# Reshaping a minibinder for a Roseiflexus response regulator

Target, a Roseiflexus response regulator receiver protein: MDDSTQSALILTVDVNKRNLALLTQVLHQAGYRTLSAATIAALDQALEEPISLALIDVSGFGADIWQRCQRFHERAIPLLVISARQSAALQQASIAYGARGVLVKPVIIRELLGLIRSLLQ

Starting binder, 75 residues: MNLKEVVHELDGLGSFLELDPKKTLEELDEVGKNFLKVLKEKGIKSEEDLEKAIEFKEMFERFRKYAEKAYKERQ

Modelled complex:
């Protein structure tokens, strides 16, 4: 029984609104609720909601995004980082700011949903 | 149009390529043409430009490889 899917609220953060729309579609089809943020200000507002998991594409944001990632860790909210590039520097920053995983684009549906399910159990 | 904007266009093609691989390949071709046009018209003038061009190349090659594989598997 997959009881966590019915109640989970997933925050998606991405400067690219095309990506946000696709993520929303895929996550809704999988049974999750979503909040979307394309800016740091919108992300900060979304933090007032009962977020079950955060999915953050760090591309296109400045260094401020990492301090927001740390806030999810402090609140025990699982964080998945999406990135355009694979690098040791990205991996080290993701670990330092408490990410539970890193996805390098292209984002693949089965991989994303599998990670989300694993983290929400 | 500049390198940052072209990288942004490419970035928007990186979610769930398997939903429509043929359209993705068509859009990749157009974005690739935009990238070459920007390089010809504006060149690489800074370390930031170089970093963006490298980011574009790496991402484009990865997206194209995946989209071509997904397209072929649907045939």
């Amino acid at each position: 029984m997959d009881d966590s899917t019915q109640s989970a609220l997933i925050l998606t953060v991405d400067v690219n609104k095309r990506n946000l729309a696709l993520l929303t579609q895929v996550l809704h089809q999988a049974g999750y609720r979503t909040l979307s943020a394309a800016t740091i200000a919108a992300l900060d507002q979304a933090l007032e909601e009962p977020i079950s998991l955060a999915l953050i594409d760090v591309s296109g944001f400045g260094a401020d995004i990492w301090q927001r990632c740390q806030r999810f860790h402090e609140r025990a909210i699982p964080l998945l980082v999406i990135s355009a590039r694979q690098s040791a520097a990205l991996q080290q920053a993701s670990i330092a700011y408490g990410a539970r995983g890193v996805l390098v684009k292209p984002v693949i549906i089965r991989e994303l949903l599998g990670l989300i399910r694993s983290l929400l159990q | 149009m500049n390198l940052k904007e072209v990288v942004h266009e490419l970035d928007g093609l990186g979610s769930f390529l398997e939903l429509d691989p043929k359209k993705t390949l068509e859009e990749l071709d157009e974005v690739g043409k935009n990238f070459l046009k920007v390089l010809k018209e504006k060149g690489i003038k800074s370390e930031e430009d170089l970093e963006k061009a490298i980011e574009f190349k790496e991402m484009f090659e990865r997206f194209r490889k995946y989209a071509e594989k997904a397209y072929k598997e649907r045939q």

The target site spans a helical face (Arg18, Asn19, Leu22, Leu23, Val26, Ile109), loops (Asn16, Ala84, Arg85, Lys105 to Ile108) and the acidic Asp14 and Asp57. All structures and binding effects here are computed, not measured. Every change is to the binder, and each variant is compared with the working design, the best so far.

## 1. Positions 11 and 55

With glycine in place of Asp11, which bonds to target Asn16, Asn19 and Lys105, and alanine in place of Glu55, against target Arg85, is the prediction an upgrade or a downgrade?

A large downgrade. Gly11 offers Lys105 only a backbone hydrogen bond, and the lost salt bridge probably matters.

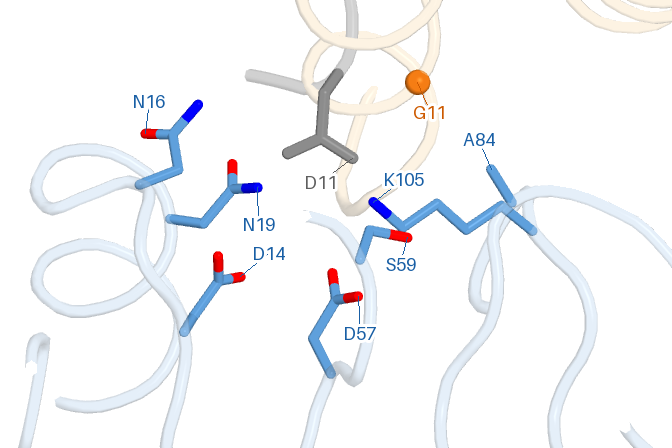
Glycine in place of Asp11 near target Lys105, with old side chains gray, new ones orange and target residues blue. In every panel, a dashed line is a polar contact in that particular model; the text counts only contacts that most of the models share.

## 2. Positions 11, 19, 54 and 62

Take alanine in place of Asp11, aspartate for Leu19 (against target Ile109), and leucines for Ile54 (grazing target Arg85) and Arg62 (hydrogen-bonded to the target's Ala84 and Lys105 backbone). Is predicted binding weaker or stronger?

Much weaker, with no reliable complex. Losing both polar anchors may be responsible.

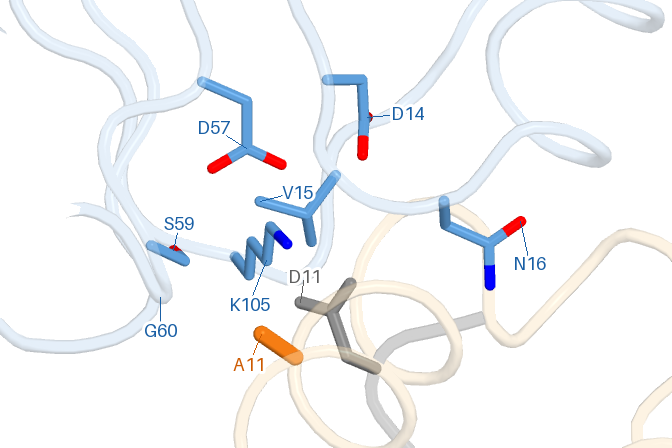
Alanine in place of Asp11 near target Asn16 and Lys105.

## 3. Positions 8, 11, 14 and 55

Asparagines replace His8 (against target Asn16), Asp11 and Gly14 (backbone-bonded to target Val107), and aspartate replaces Glu55. Is predicted binding worse?

Yes. Asn11 hydrogen-bonds to target Lys105 but lacks a charge, and binder Phe16 leaves target Leu22, Leu23 and Val26. These losses may outweigh Asp55's new salt bridge to target Arg85.

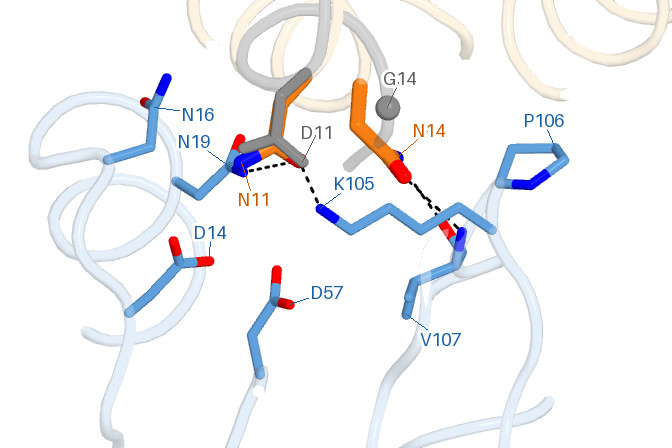
Asparagines in place of Asp11 and Gly14 near target Lys105 and Val107.

## 4. Positions 18 and 27

With aspartate in place of Glu18, hydrogen-bonded to the target's Ile109 backbone, and proline in place of Glu27, paired with target Arg18, is predicted binding increased, decreased or unchanged?

Decreased. Asp18 keeps the hydrogen bond, but Pro27 loses the salt bridge and may distort the second helix.

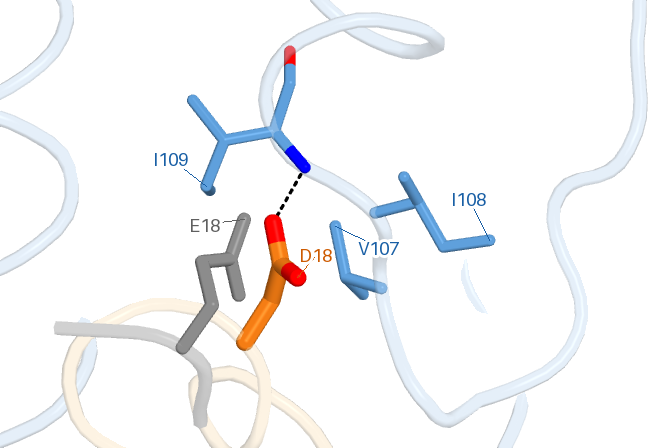
Aspartate in place of Glu18 near target Ile109.

## 5. Positions 59 and 62

What happens with isoleucine in place of Met59, against target Ala84, and valine in place of Arg62?

Predicted binding gets much weaker. Both branched side chains only graze the target, and valine cannot replace arginine's hydrogen bonds, a likely cost.

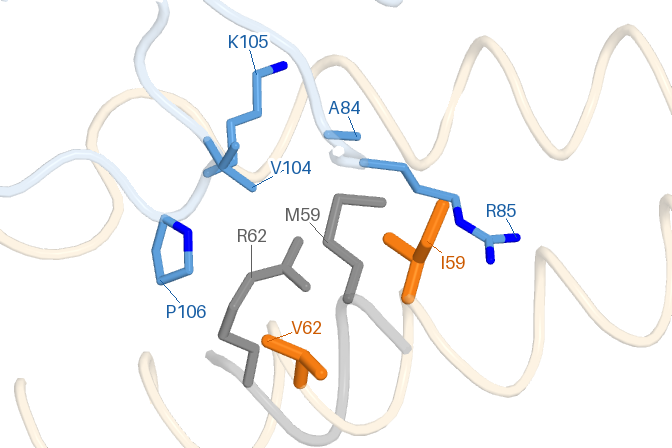
Isoleucine and valine in place of Met59 and Arg62 near target Ala84 and Pro106.

## 6. Positions 8, 14 and 66

Take lysine in place of His8, alanine for Gly14, and arginine for Tyr66, which lies against target Pro106 and Ile108. Is this a predicted upgrade or downgrade?

A large downgrade. Lys8 and Arg66 keep their partners, but binder positions 14 and 16 lose backbone bonds to target Val107, suggesting an unfavorable shift.

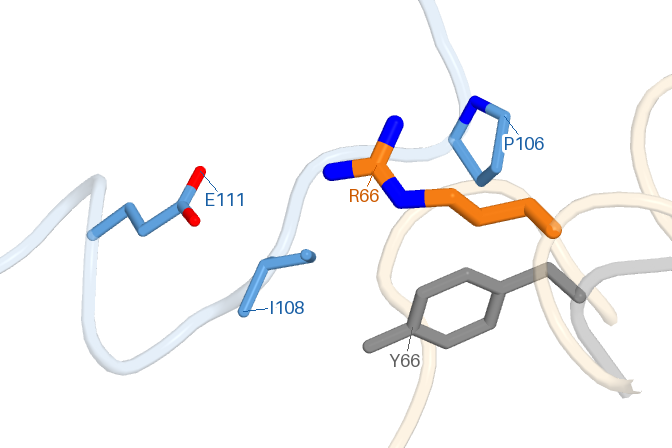
Arginine in place of Tyr66 near target Pro106 and Ile108.

## 7. Positions 16, 58 and 62

Phe16 fills a hydrophobic target patch including Leu22, Leu23, Val26 and Val107, while Glu58 pairs with target Arg85. With leucine in place of Phe16, lysine for Glu58 and glutamate for Arg62, is predicted binding weaker or stronger?

Much weaker, and no trustworthy complex emerges. The charge reversals plausibly repel target Arg85 and forfeit Arg62's bonds.

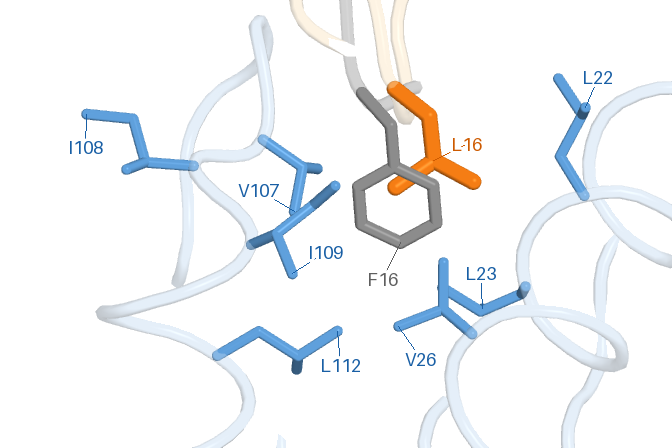
Leucine in place of Phe16 near target Leu22 and Val107.

## 8. Positions 13 and 66

With proline in place of Leu13, which brushes target Arg18, and lysine in place of Tyr66, is predicted binding worse?

Yes, far worse, with placement uncertain. Proline may disrupt the first helix, though lysine's share is unknown.

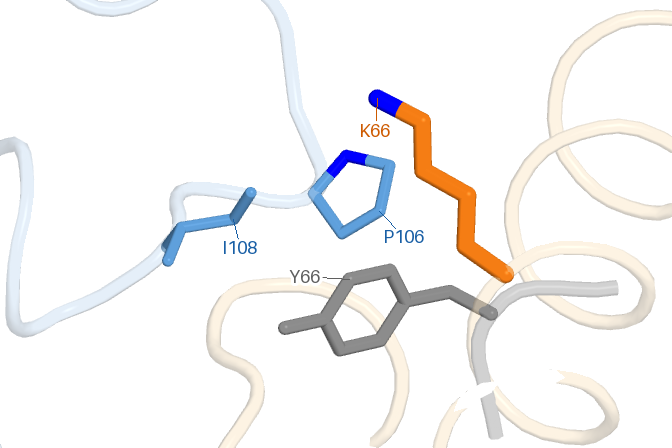
Lysine in place of Tyr66 near target Pro106 and Ile108.

## 9. Positions 15, 54 and 62

Ser15 hydrogen-bonds to target Asn19 and touches target Leu22. With proline in place of Ser15, phenylalanine for Ile54 and glutamine for Arg62, does predicted binding rise, fall or hold?

It falls sharply. Pro15 touches both partners without the hydrogen bond, while Gln62 merely brushes target Pro106. Lost polar contacts are a likely cause.

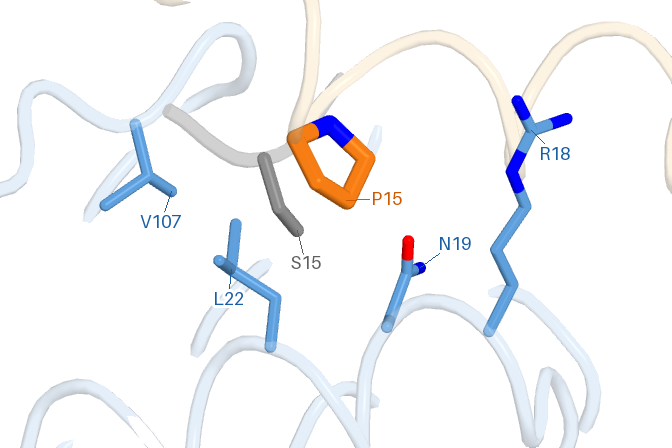
Proline in place of Ser15 near target Asn19 and Leu22.

## 10. Positions 13, 16 and 19

What happens with methionine in place of Leu13, valine for Phe16 and glutamine for Leu19?

Predicted binding weakens. Val16 reaches only target Leu22, and Gln19 scarcely meets target Ile109. Thinning the hydrophobic cover at both positions probably hurts.

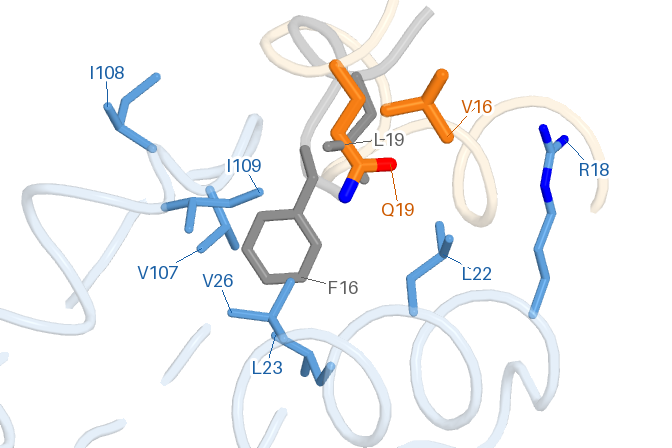
Valine and glutamine in place of Phe16 and Leu19 near target Leu22 and Ile109.

## 11. Positions 18 and 57

With aspartate in place of Glu18 and methionine in place of Lys57, which lies off the interface, is the prediction an upgrade or a downgrade?

A downgrade. Asp18 still bonds to target Ile109. Binder Ser15 and Phe16 lose a little packing, but the contacts give no clear explanation.

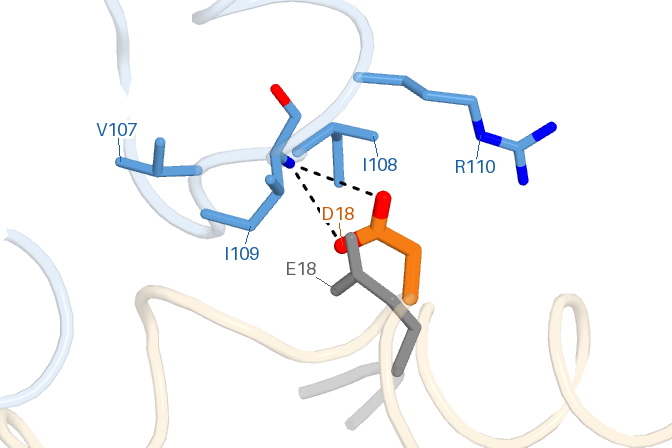
Aspartate in place of Glu18 near target Ile108 and Ile109.

## 12. Positions 16 and 17

With histidine in place of Phe16 and alanine in place of Leu17, against target Pro106, is predicted binding weaker or stronger?

Stronger, so this becomes the working design. His16 touches only target Arg18 and Leu22, and Ala17 leaves the interface. Binder Ser15 now bonds to the target's Val107 backbone, and binder Leu19 reaches Leu22. The segment may sit better, though the contacts alone hardly explain the gain.

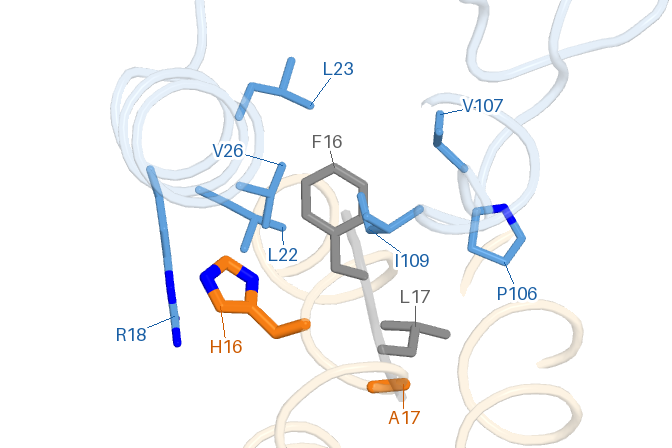
Histidine and alanine in place of Phe16 and Leu17 near target Leu22 and Pro106.

## 13. Positions 12, 14, 15 and 63

Take histidine in place of Gly12 and threonine for Gly14, both grazing the target, valine for Ser15, and aspartate for Phe63 (against target Lys105 and Pro106). Is predicted binding worse?

Yes, far worse, without a dependable complex. Crowding at the glycines or losing the aromatic ring could explain it.

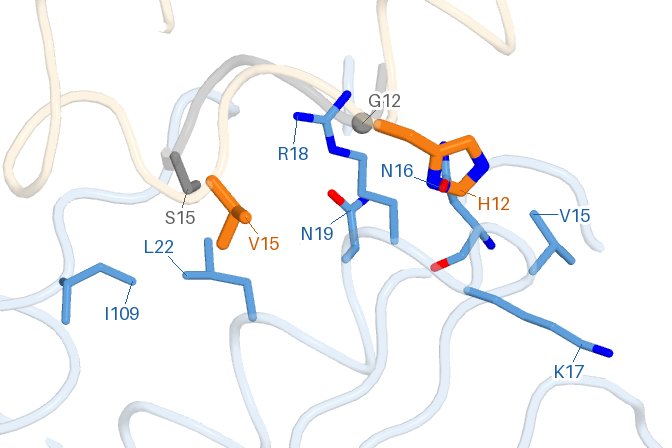
Histidine and valine in place of Gly12 and Ser15 near target Arg18 and Asn19, overlaid on the earlier pose.

## 14. Positions 15, 16 and 66

With leucines in place of Ser15 and His16, and arginine in place of Tyr66, is predicted binding increased, decreased or unchanged?

Increased, and all these changes carry forward. Leu15 meets target Asn19, Leu22 and Leu23, Leu16 touches Leu22, and binder Leu19 gains target Val26 and Ile109. Renewed hydrophobic cover probably helps. Leu16 and Arg66 each appeared in weaker variants, so context seems to matter.

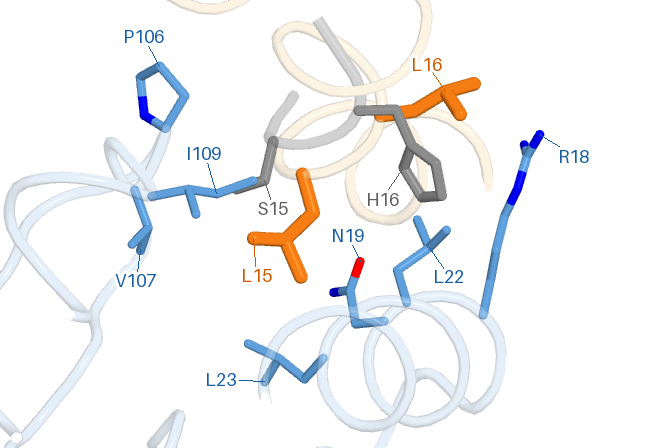
Leucines in place of Ser15 and His16 near target Leu22 and Leu23.

## 15. Positions 11, 15 and 63

What happens with alanine in place of Asp11, lysine for Leu15 and glutamine for Phe63?

Predicted binding drops steeply, leaving no credible complex. Removing a salt bridge while making hydrophobic contacts polar is probably too costly.

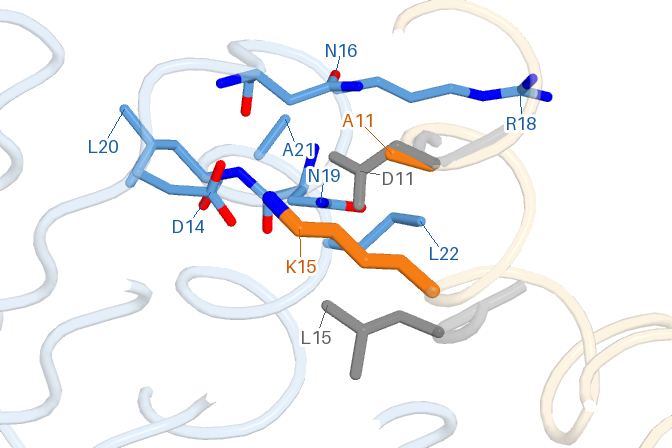
Alanine and lysine in place of Asp11 and Leu15 near target Asn16 and Leu22, overlaid on the earlier pose.

## 16. Positions 42 and 68

With asparagine in place of Lys42 and valine in place of Glu68, both off the interface, is the prediction an upgrade or a downgrade?

Neither; it is a sideways move, and the working design stays. The new residues also miss the target, which likely explains it.

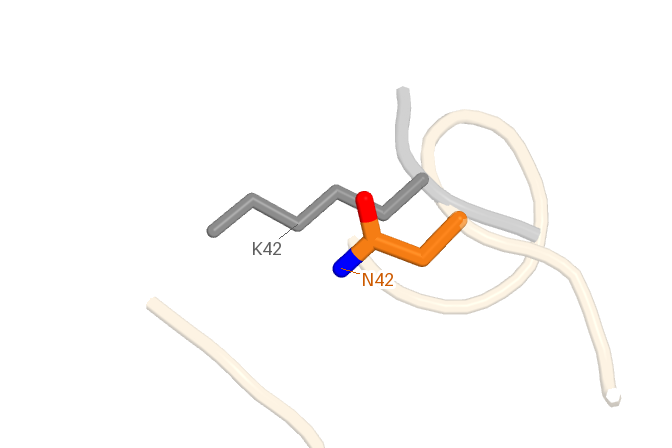
Asparagine in place of Lys42, with no target residue nearby.

## 17. Positions 18, 24, 53 and 70

Take aspartate in place of Glu18 and, off the interface, alanine for Thr24, leucine for Ala53 and valine for Ala70. Is predicted binding weaker or stronger?

Stronger, giving a new working design. Asp18 keeps its bond to target Ile109, binder Leu15 gains target Val107, and Arg66 reaches target Ile108, while Leu16 loses contact. Asp18 accompanied earlier losses, so the distant changes may help by adjusting the fold.

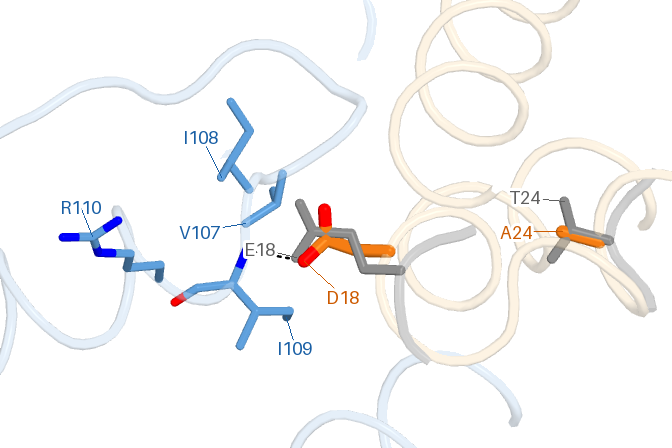
Aspartate and alanine in place of Glu18 and Thr24, with target Ile108 and Ile109.

## 18. Positions 18, 23 and 62

With isoleucine in place of Asp18, tryptophan for Lys23 (near the like-charged target Arg18) and alanine for Arg62, is predicted binding worse?

Yes, far worse, with no convincing complex. Losing the hydrogen bonds from positions 18 and 62 probably outweighs any relief of repulsion.

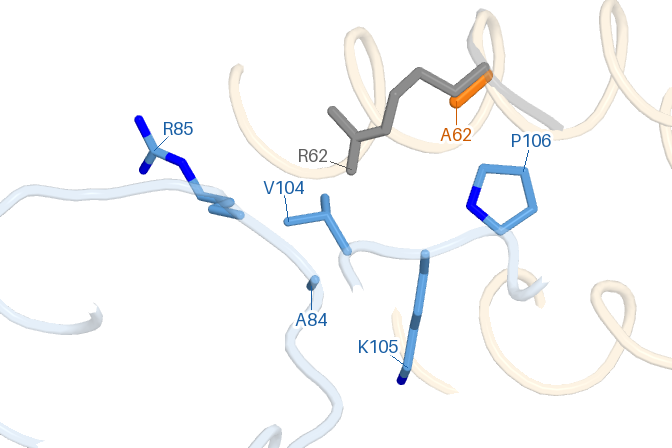
Alanine in place of Arg62 near target Ala84 and Lys105, overlaid on the earlier pose.

## What this target wants

Variant 17 is the overall best, with a confidently modelled interface and far better predicted binding than the start.

Final binder: MNLKEVVHELDGLGLLADLDPKKALEELDEVGKNFLKVLKEKGIKSEEDLEKLIEFKEMFERFRKRAEKVYKERQ

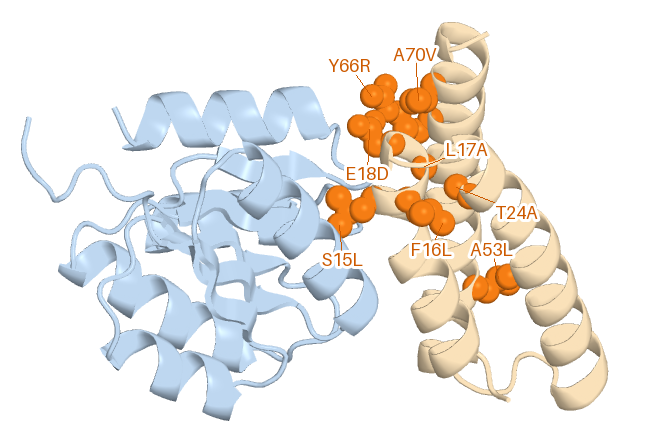
The final complex, with the target pale blue, the binder pale orange and changed side chains as orange spheres.

The predictions favor polar anchors around a hydrophobic center, though no change was tested alone. Binder Asp11 pairs with target Lys105 despite nearby acids, and Arg62 bonds to the target's Ala84 and Lys105 backbone. Every variant replacing either fared worse. Acidic side chains also suit binder position 18, against the target's Ile109 backbone, and positions 27 and 58, opposite target Arg18 and Arg85.

Leucines at binder positions 15 and 19 cover the target's Leu22, Leu23, Val26, Val107 and Ile109, with no aromatic ring needed at position 16. Binder Met59 rests against target Ala84, and Phe63 against Lys105 and Pro106, while position 66 accepts tyrosine or arginine.

The predictions argue against helix prolines, charge reversals at the anchors, side chains in place of Gly14, and polar replacements for Leu15, Leu19 or Phe63.